# Designing a minibinder against a YbaY family lipoprotein

The site on this YbaY family lipoprotein from Alphaproteobacteria posed a problem of mixed chemistry. Its strands and loops presented many positively charged arginines alongside nonpolar side chains and exposed backbone groups, all of which a binder had to accommodate. All structures and binding effects described here were predicted by computation, and none was measured.

Target sequence: MTMTRKTLLAGLLATGVAACIGQAQAQAQTQGPGRSGLDGGRLTGTVAYRERIALPRDAVIEISLVDVARQDAPARRIARTRIVSRGRQPPIPFVLSYPSDRSRDGYAEYAVQARIESRGQLLFITDTRNALPPGGRIDLMLVRVDR

Starting minibinder, 82 residues: SDDDDLDVQVEEFEDGRSTIYLDSPSVGPVALPFSPDGRLTVPVPARSLIRALASEAFLRRLARTFPRAYRAVMALRREVLA

Folding the sequences together gives this model.
Amino acid sequence: MTMTRKTLLAGLLATGVAACIGQAQAQAQTQGPGRSGLDGGRLTGTVAYRERIALPRDAVIEISLVDVARQDAPARRIARTRIVSRGRQPPIPFVLSYPSDRSRDGYAEYAVQARIESRGQLLFITDTRNALPPGGRIDLMLVRVDR
Amino acid sequence: SDDDDLDVQVEEFEDGRSTIYLDSPSVGPVALPFSPDGRLTVPVPARSLIRALASEAFLRRLARTFPRAYRAVMALRREVLA
Repeated sequence: MTMTRKTLLAGLLATGVAACIGQAQAQAQTQGPGRSGLDGGRLTGTVAYRERIALPRDAVIEISLVDVARQDAPARRIARTRIVSRGRQPPIPFVLSYPSDRSRDGYAEYAVQARIESRGQLLFITDTRNALPPGGRIDLMLVRVDR
Repeated sequence: SDDDDLDVQVEEFEDGRSTIYLDSPSVGPVALPFSPDGRLTVPVPARSLIRALASEAFLRRLARTFPRAYRAVMALRREVLA
């Protein structure tokens, strides 16, 4: 494409990337003094997998922040973002913004999950617990579902 | 148009707020934050921007992949271009 169109894409990256470049002030604080919970912030990082498999152009990458403290209940989803691959290949950068969360009982356990789907089929997921990092950056390694 | 340059990202929060991030060759980058009730929470974008977001190819791809985001964009277009 022409330089003008690449400039426009860089401009989206600057807007979406101002979310990304603005960087991690993800003040990913897991607990405040005297009260459990989470102050709002931003998480940045990448999604990747070890297989040398191209993502379909229609693949959707979903990154979620969840509270997994209750093992006998579904995880609470605090925030998620969904990105279409559009032919990009790992590592795929992401920014996940999230609001404050205040747990009443002081036992929140925040984790980051990711999955990649195409045409309703799950292709890759995170298969281990990824704690919300205090530095606001995490690179997620996913595993293939169809092995 | 160059609809293969369209990037869409959708953020959603537990309380129902969302942000739709869009890029297209005719418009450049756009962030559209919505309240839980579906109202835009920043100043309404210029008409030229909203008109460019109205391309049929872009809207068909948005409807296919992110139908909730599509409805929000269509409502915004209707409000701005009326």

Each variant was made from the working design, the best binder up to that point, and compared with it. Residues belong to the binder unless identified as the target's.

1. The variant with glutamate 12 to aspartate and phenylalanine 13 to tyrosine was predicted to gain a great deal of affinity. In the first strand, the shorter Asp12 kept the salt bridges to target Arg80 and Arg82, while Tyr13 stayed against target Ala79 and Pro99 and exchanged Ser97 for Leu38. The binder shifted, bringing Glu11 into a hydrogen bond with target Thr81 and against target Leu96. A better-seated strand may explain the gain, though neither substitution was tested alone. Both were carried forward.

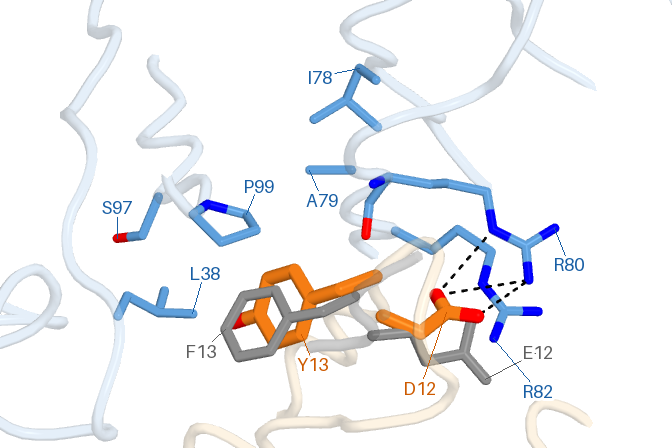
Glutamate 12 to aspartate and phenylalanine 13 to tyrosine, with old side chains gray, new ones orange and target residues, including Leu38, Arg80, Arg82 and Pro99, blue. Throughout, dashed lines are the polar contacts of just the one model drawn; only those that persist from model to model count as bonds in the text.

2. With valine 10 to glutamine and aspartate 23 to tyrosine, the modelled association was weaker. Gln10 kept the backbone pairing with target Arg82 and added a backbone hydrogen bond to target Thr81, while Tyr23 in the second strand reached target Ile21 and Ala24. These added contacts did not explain the loss, and the variant was set aside.

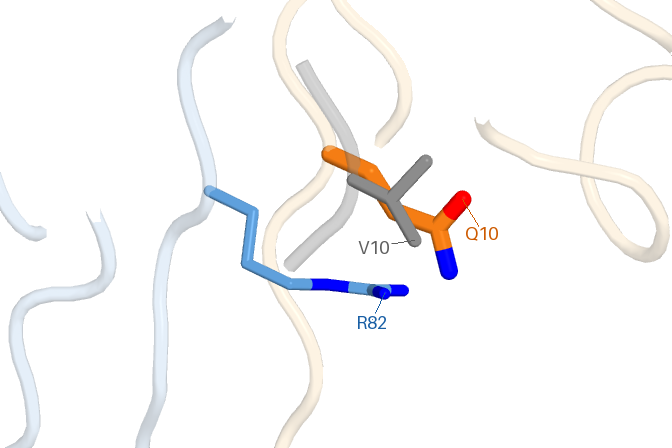
Valine 10 to glutamine, beside target Arg82.

3. The binder with glutamate 11 to methionine and phenylalanine 66 to tyrosine was expected to bind far less avidly and was dropped. No reliable complex emerged. Glu11 had hydrogen-bonded to target Thr81 and the Ser97 backbone, a role that methionine fills poorly. The loop residue Phe66 had rested on target Arg82 and Val84, so either change could have been responsible.

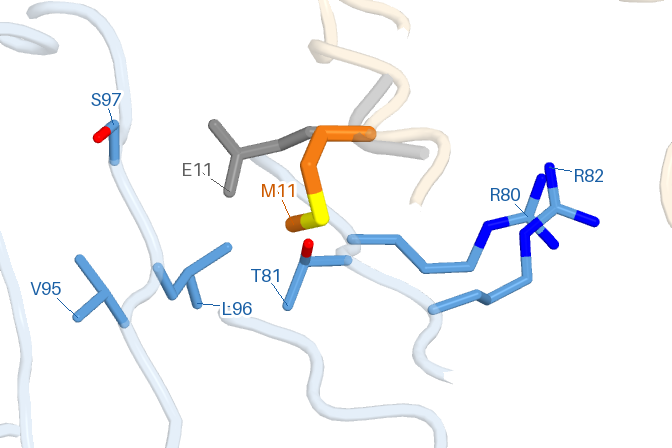
Glutamate 11 to methionine, overlaid on the earlier complex near target Thr81, Leu96 and Ser97.

4. Changing glutamate 11 to lysine and arginine 61 to lysine produced much weaker predicted binding, and neither was kept. The binder could not be placed with confidence. Position 61, in the second helix, had been near target Arg86 and remained positive. Suspicion therefore fell on Lys11, which reversed a charge and could not accept hydrogen bonds as glutamate does.

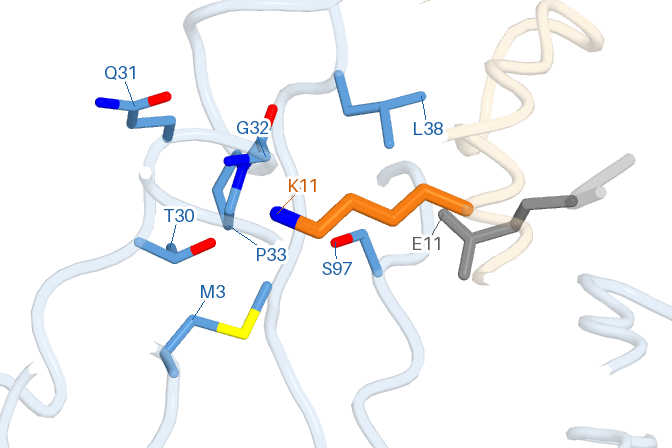
Glutamate 11 to lysine, overlaid on the earlier complex with target residues including Pro33, Leu38 and Ser97.

5. The variant with leucine 6 to tryptophan and serine 26 to arginine gained predicted affinity and became the working design. Both positions lay in loops. Trp6 only grazed target Arg86, as leucine had, and position 26 made no lasting contact before or after. The binder shifted so that Arg61 lay against target Arg86, but the new side chains offered no direct explanation.

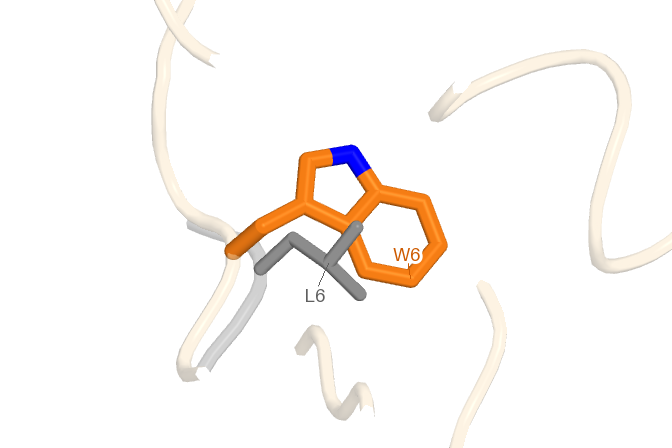
Leucine 6 to tryptophan, with no target residue near enough to draw.

6. With valine 8 to tyrosine, tyrosine 21 to phenylalanine and phenylalanine 66 to leucine, the computed interaction was far weaker. Tyr8 in the first strand met target Val84, Phe21 in the second met target Leu9 and Leu13, and Leu66 still covered target Val60, Arg82 and Val84. However, Glu11 lost its bond to target Thr81, and Tyr13 and Glu14 lost some packing, suggesting a displaced strand. The variant was discarded.

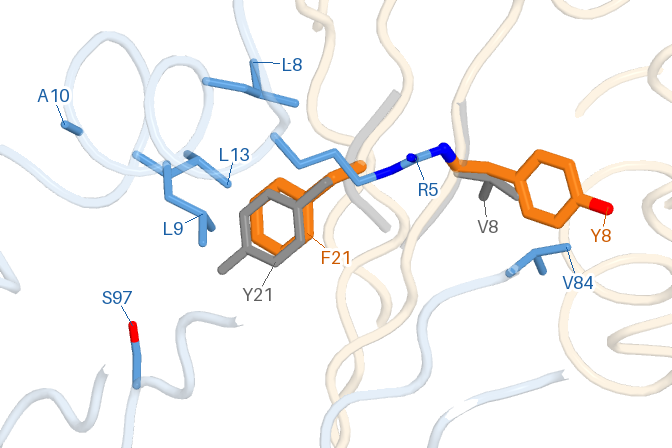
Tyrosine 21 to phenylalanine and valine 8 to tyrosine, with target Leu9, Leu13 and Val84.

7. The binder with valine 10 to aspartate, glutamate 11 to methionine and phenylalanine 66 to glutamine was predicted to bind much less avidly and was not retained. It had no dependable position on the target. Removing the carboxylate at 11 while making the nonpolar partner of target Val60 and Val84 polar plausibly weakened two regions together. Aspartate is also a poorer strand former than valine.

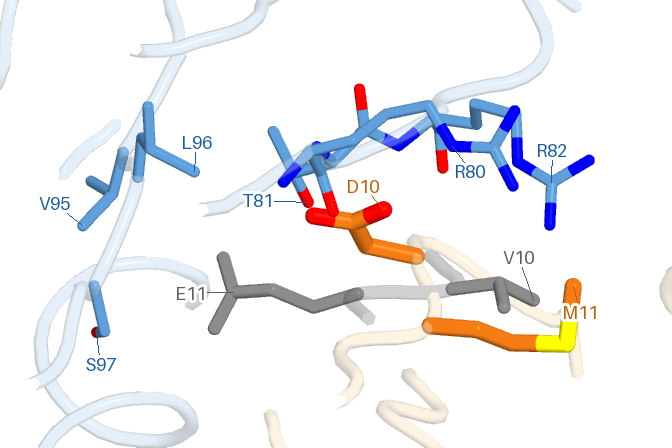
Glutamate 11 to methionine and valine 10 to aspartate, overlaid on the earlier complex near target Thr81, Arg82 and Ser97.

8. Changing glutamine 9 to leucine, leucine 22 to isoleucine and alanine 31 to leucine produced far weaker modelled binding, with no trustworthy arrangement of the complex. Gln9 had hydrogen-bonded to target Thr81 and the Val95 backbone, which a leucine side chain cannot do. Positions 22 and 31, in the second and third strands, had lacked steady target contacts but might have affected the fold. None was kept.

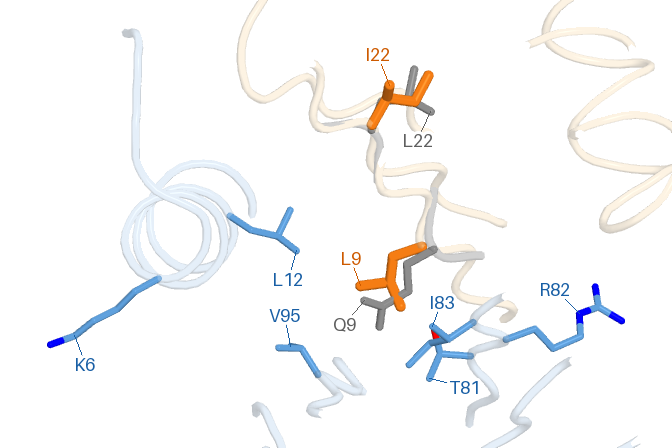
Glutamine 9 to leucine and leucine 22 to isoleucine, with target Thr81, Ile83 and Val95.

9. The variant with glutamate 11 to lysine and proline 29 to arginine was predicted to lose affinity sharply and was rejected. Its placement was uncertain. Pro29, in the third strand, had made no persistent target contact, so the likelier cause was the loss of Glu11 from its place among target Thr81, Leu96 and Ser97.

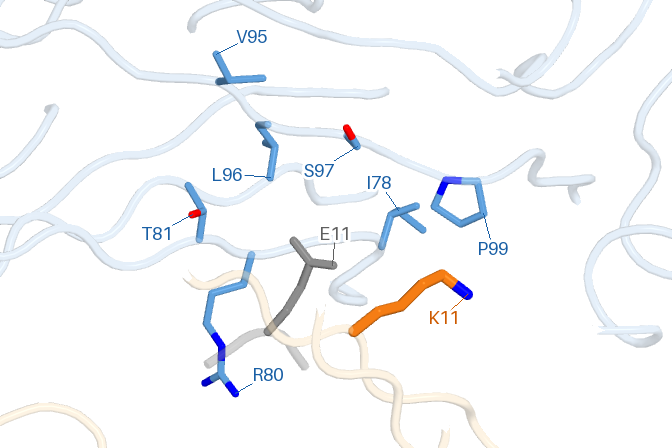
Glutamate 11 to lysine, with target Thr81, Leu96 and Ser97.

10. With glutamate 14 to serine, arginine 17 to serine and phenylalanine 66 to tyrosine, the predicted hold on the target was much weaker. Ser14, in the loop after the first strand, kept the backbone bond to target Ile78 but lost the salt bridge to target Arg76. Ser17 gave up only glancing contacts. Tyr66 bonded to the backbone of target Arg82 but left target Val60. Lost charge pairing and packing may both have mattered, and the working design stood.

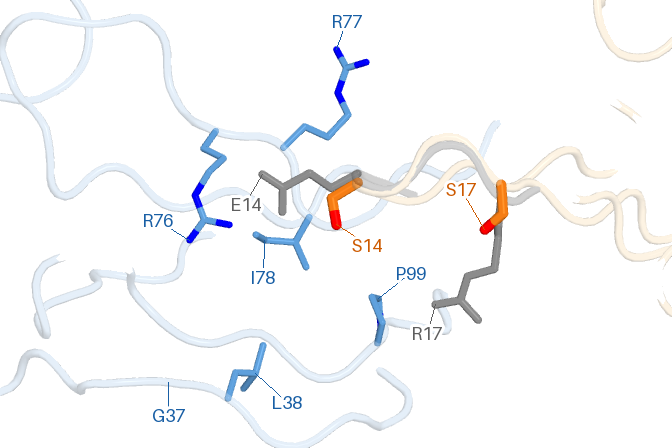
Glutamate 14 to serine and arginine 17 to serine, with target Arg76, Ile78 and Pro99.

11. The binder with aspartate 7 to tryptophan, glutamate 11 to histidine and aspartate 12 to tyrosine was expected to bind far less avidly and was dropped. No clear binding mode remained. Asp7 had paired with target Arg88, and Asp12 with target Arg80 and Arg82. Replacing these acids and Glu11 with rings probably left the strand poorly matched to so basic a surface.

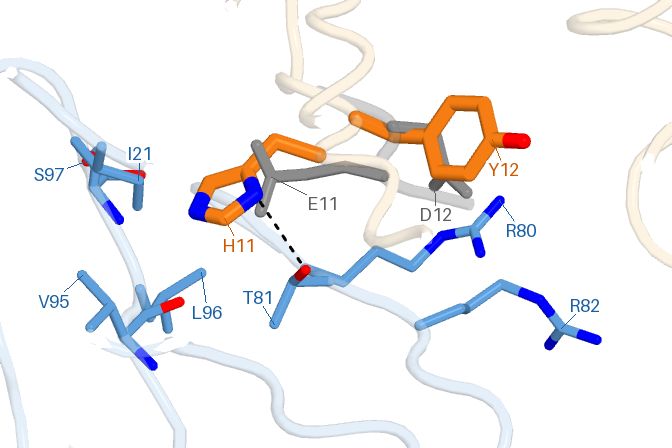
Glutamate 11 to histidine and aspartate 12 to tyrosine, with target Arg80, Thr81 and Arg82.

12. Changing aspartate 7 to glutamate and tyrosine 13 to methionine produced much weaker computed binding. Despite keeping its charge, the longer Glu7 lost the salt bridge to target Arg88. Met13 left target Leu38 and Ala79 to lie along target Ser97, Tyr98 and Pro99, and Glu11 lost its bond to target Thr81. Side-chain length and shape thus seemed to matter. Neither substitution was adopted.

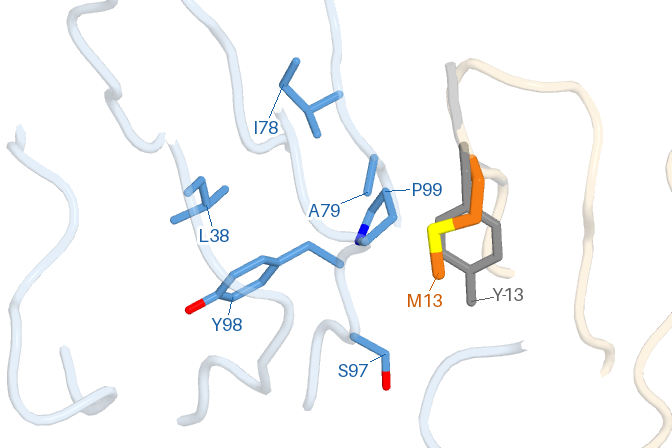
Tyrosine 13 to methionine, with target Ala79, Ser97, Tyr98 and Pro99.

13. The variant with glutamine 9 to glutamate and tyrosine 13 to phenylalanine suffered a large predicted loss of affinity and was set aside. Its complex was poorly defined. Phe13 had been accommodated in the starting design, which pointed toward Glu9. Glutamate resembles glutamine in shape but lacks the amide hydrogens that probably served the bond to the backbone of target Val95.

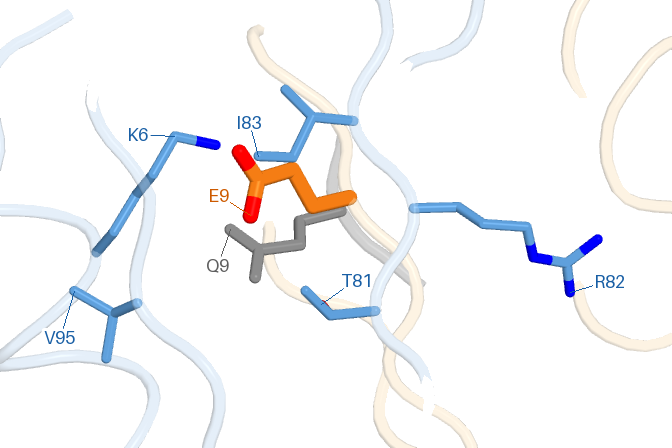
Glutamine 9 to glutamate, overlaid on the earlier complex near target Thr81, Ile83 and Val95.

14. With valine 42 to glutamate and valine 73 to threonine, the modelled association was about as strong as in the working design. Glu42, in a loop, newly brushed target Gly37, while position 73 in the third helix still made no steady contact. Arg61 moved from target Arg86 to Val84. The changes appeared peripheral, and the working design stayed as it was.

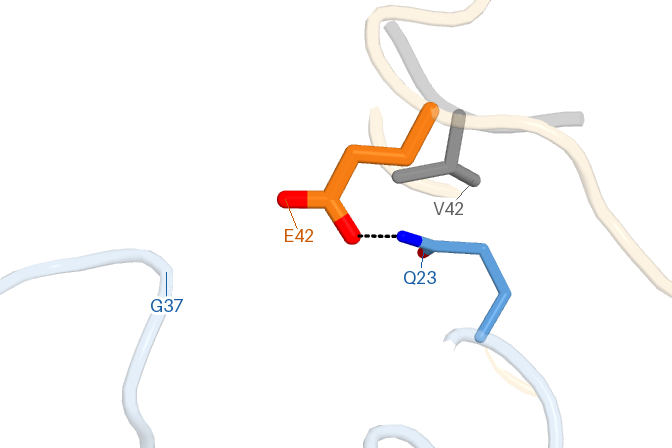
Valine 42 to glutamate near target Gln23 and Gly37, with the old binder overlaid on the new complex.

15. The binder with glutamate 11 to serine, aspartate 23 to tryptophan and arginine 61 to tyrosine was predicted to bind less avidly and was not kept. Ser11 preserved the hydrogen bond to target Thr81 but no longer reached target Leu96 or Ser97. Trp23 met target Leu13, and Tyr61 lay on target Val84 instead of Arg86. A short hydroxyl side chain apparently did only part of glutamate's job.

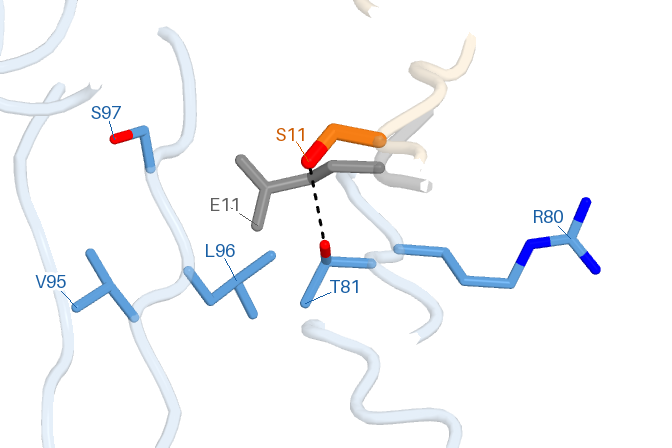
Glutamate 11 to serine, with target Thr81, Leu96 and Ser97.

16. Changing tryptophan 6 to leucine, alanine 54 to arginine and valine 73 to threonine produced tighter predicted binding, and all three were carried forward. The restored Leu6 only skimmed target Arg86, and the helical positions 54 and 73 had no lasting target contacts. As the binder shifted, Asp4 gained a salt bridge to target Arg57, Asp7 settled against target Arg86, and Val8 paired its backbone with target Val84, while Tyr13 and Glu14 lost some packing. The benefit seemed indirect, perhaps arising from longer strand pairing.

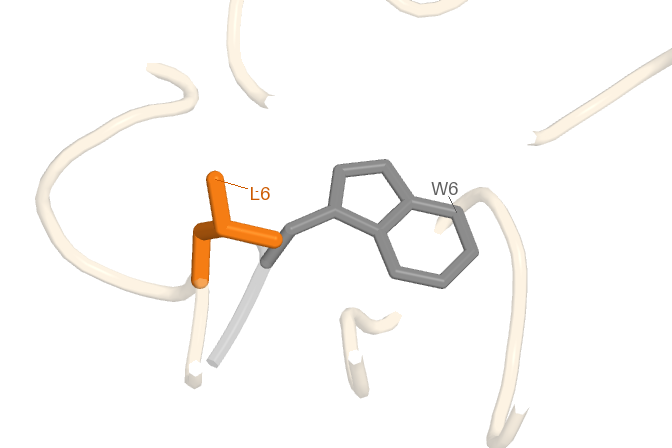
Tryptophan 6 to leucine, with no target residue near enough to draw.

17. The variant with glutamate 11 to lysine, aspartate 12 to lysine and tyrosine 13 to valine was predicted to lose a great deal of affinity and was discarded. No convincing complex was found. Lysines replaced the partners of target Thr81, Arg80 and Arg82, probably turning attraction into repulsion, and valine removed the ring that had covered target Ala79 and Pro99.

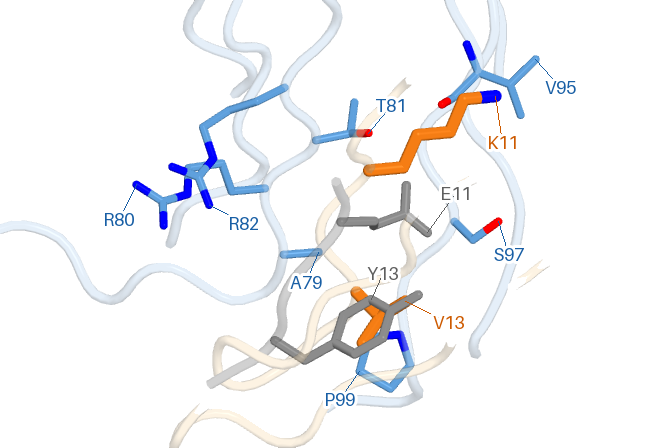
Glutamate 11 to lysine and tyrosine 13 to valine, overlaid on the earlier complex near target Ala79, Thr81 and Pro99.

18. With aspartate 5 to proline, tyrosine 13 to phenylalanine and arginine 61 to glutamate, the computed interaction was weaker. Pro5, in the opening loop, gave up a marginal contact, and Phe13 kept the packing on target Ala79 and Pro99. Glu61 gained a salt bridge to target Arg86, but Asp7 lost its own, perhaps through competition, and Asp4 parted from target Arg57. The variant was not adopted.

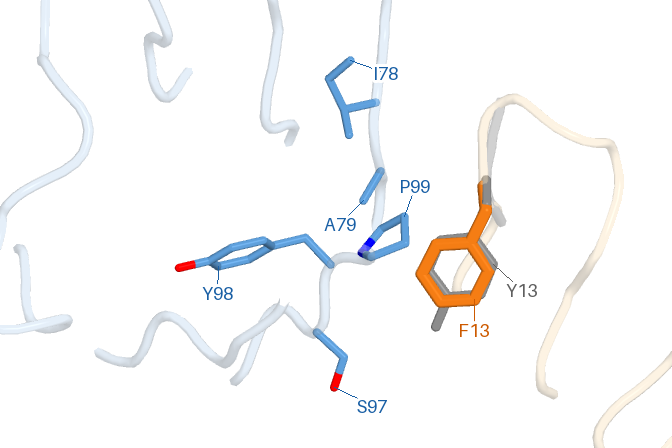
Tyrosine 13 to phenylalanine, with target Ala79 and Pro99.

19. The binder with arginine 17 to glycine and phenylalanine 66 to aspartate was expected to bind far less avidly and was rejected. Asp66 left target Val60 and Val84 and scarcely reached target Arg82. Asp7 also lost target Arg86, and Val8 lost its backbone pairing. A small charged group probably suited the valine patch poorly, although glycine may also have loosened the second strand, where Arg17 had only grazed target Pro99.

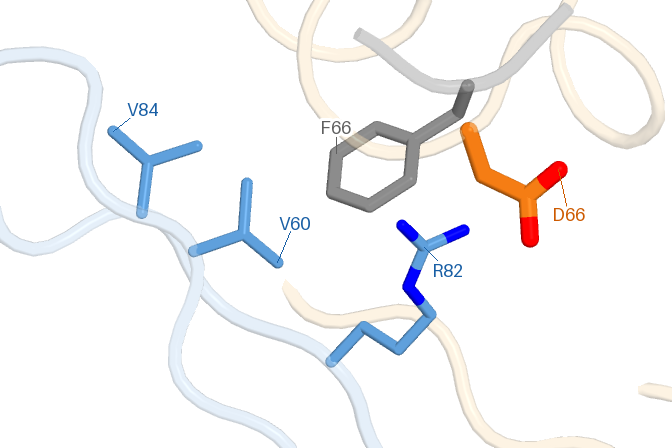
Phenylalanine 66 to aspartate, with target Val60, Arg82 and Val84.

Variant 16 was the best design overall, with a confidently modelled interface and far better predicted binding than the start. It carried glutamate 12 to aspartate, phenylalanine 13 to tyrosine, serine 26 to arginine, alanine 54 to arginine and valine 73 to threonine.

Final sequence: SDDDDLDVQVEDYEDGRSTIYLDSPRVGPVALPFSPDGRLTVPVPARSLIRALRSEAFLRRLARTFPRAYRATMALRREVLA

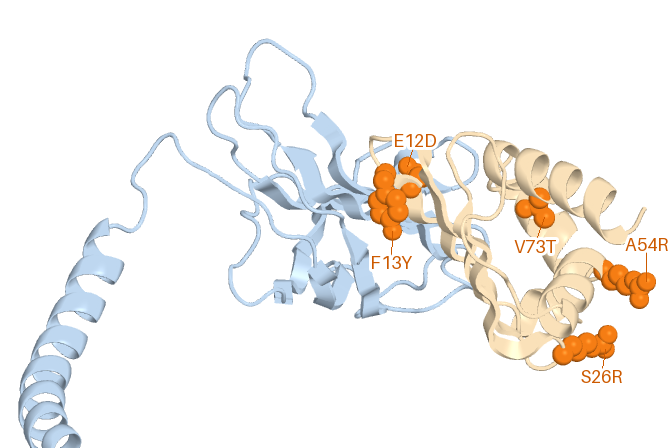
The final complex, with the target pale blue, the binder pale orange and side chains that differ from the start as orange spheres.

The predictions favored a binder whose first strand and adjoining loop paired backbone to backbone with the target, through positions 8, 10, 12 and 14 against target Val84, Arg82, Arg80 and Ile78. Since substitutions always came in groups, individual side-chain preferences were inferred. Acids matched the target's arginines: Asp4 met target Arg57, Asp7 target Arg86, Asp12 target Arg80 and Arg82, and Glu14 target Arg76. Around target Thr81, the models preferred an amide at 9 and a long carboxylate at 11. They also favored an aromatic ring at 13, best represented by tyrosine, over target Ala79 and Pro99, and phenylalanine at 66 over target Val60, Arg82 and Val84.

Every variant that replaced Gln9, Glu11 or Phe66 was predicted to bind more weakly, even when the replacement was conservative. The predictions also argued against stripping acids from the first strand, placing positive charge there, or accepting new peripheral contacts at the expense of the strand's hydrogen bonds and salt bridges.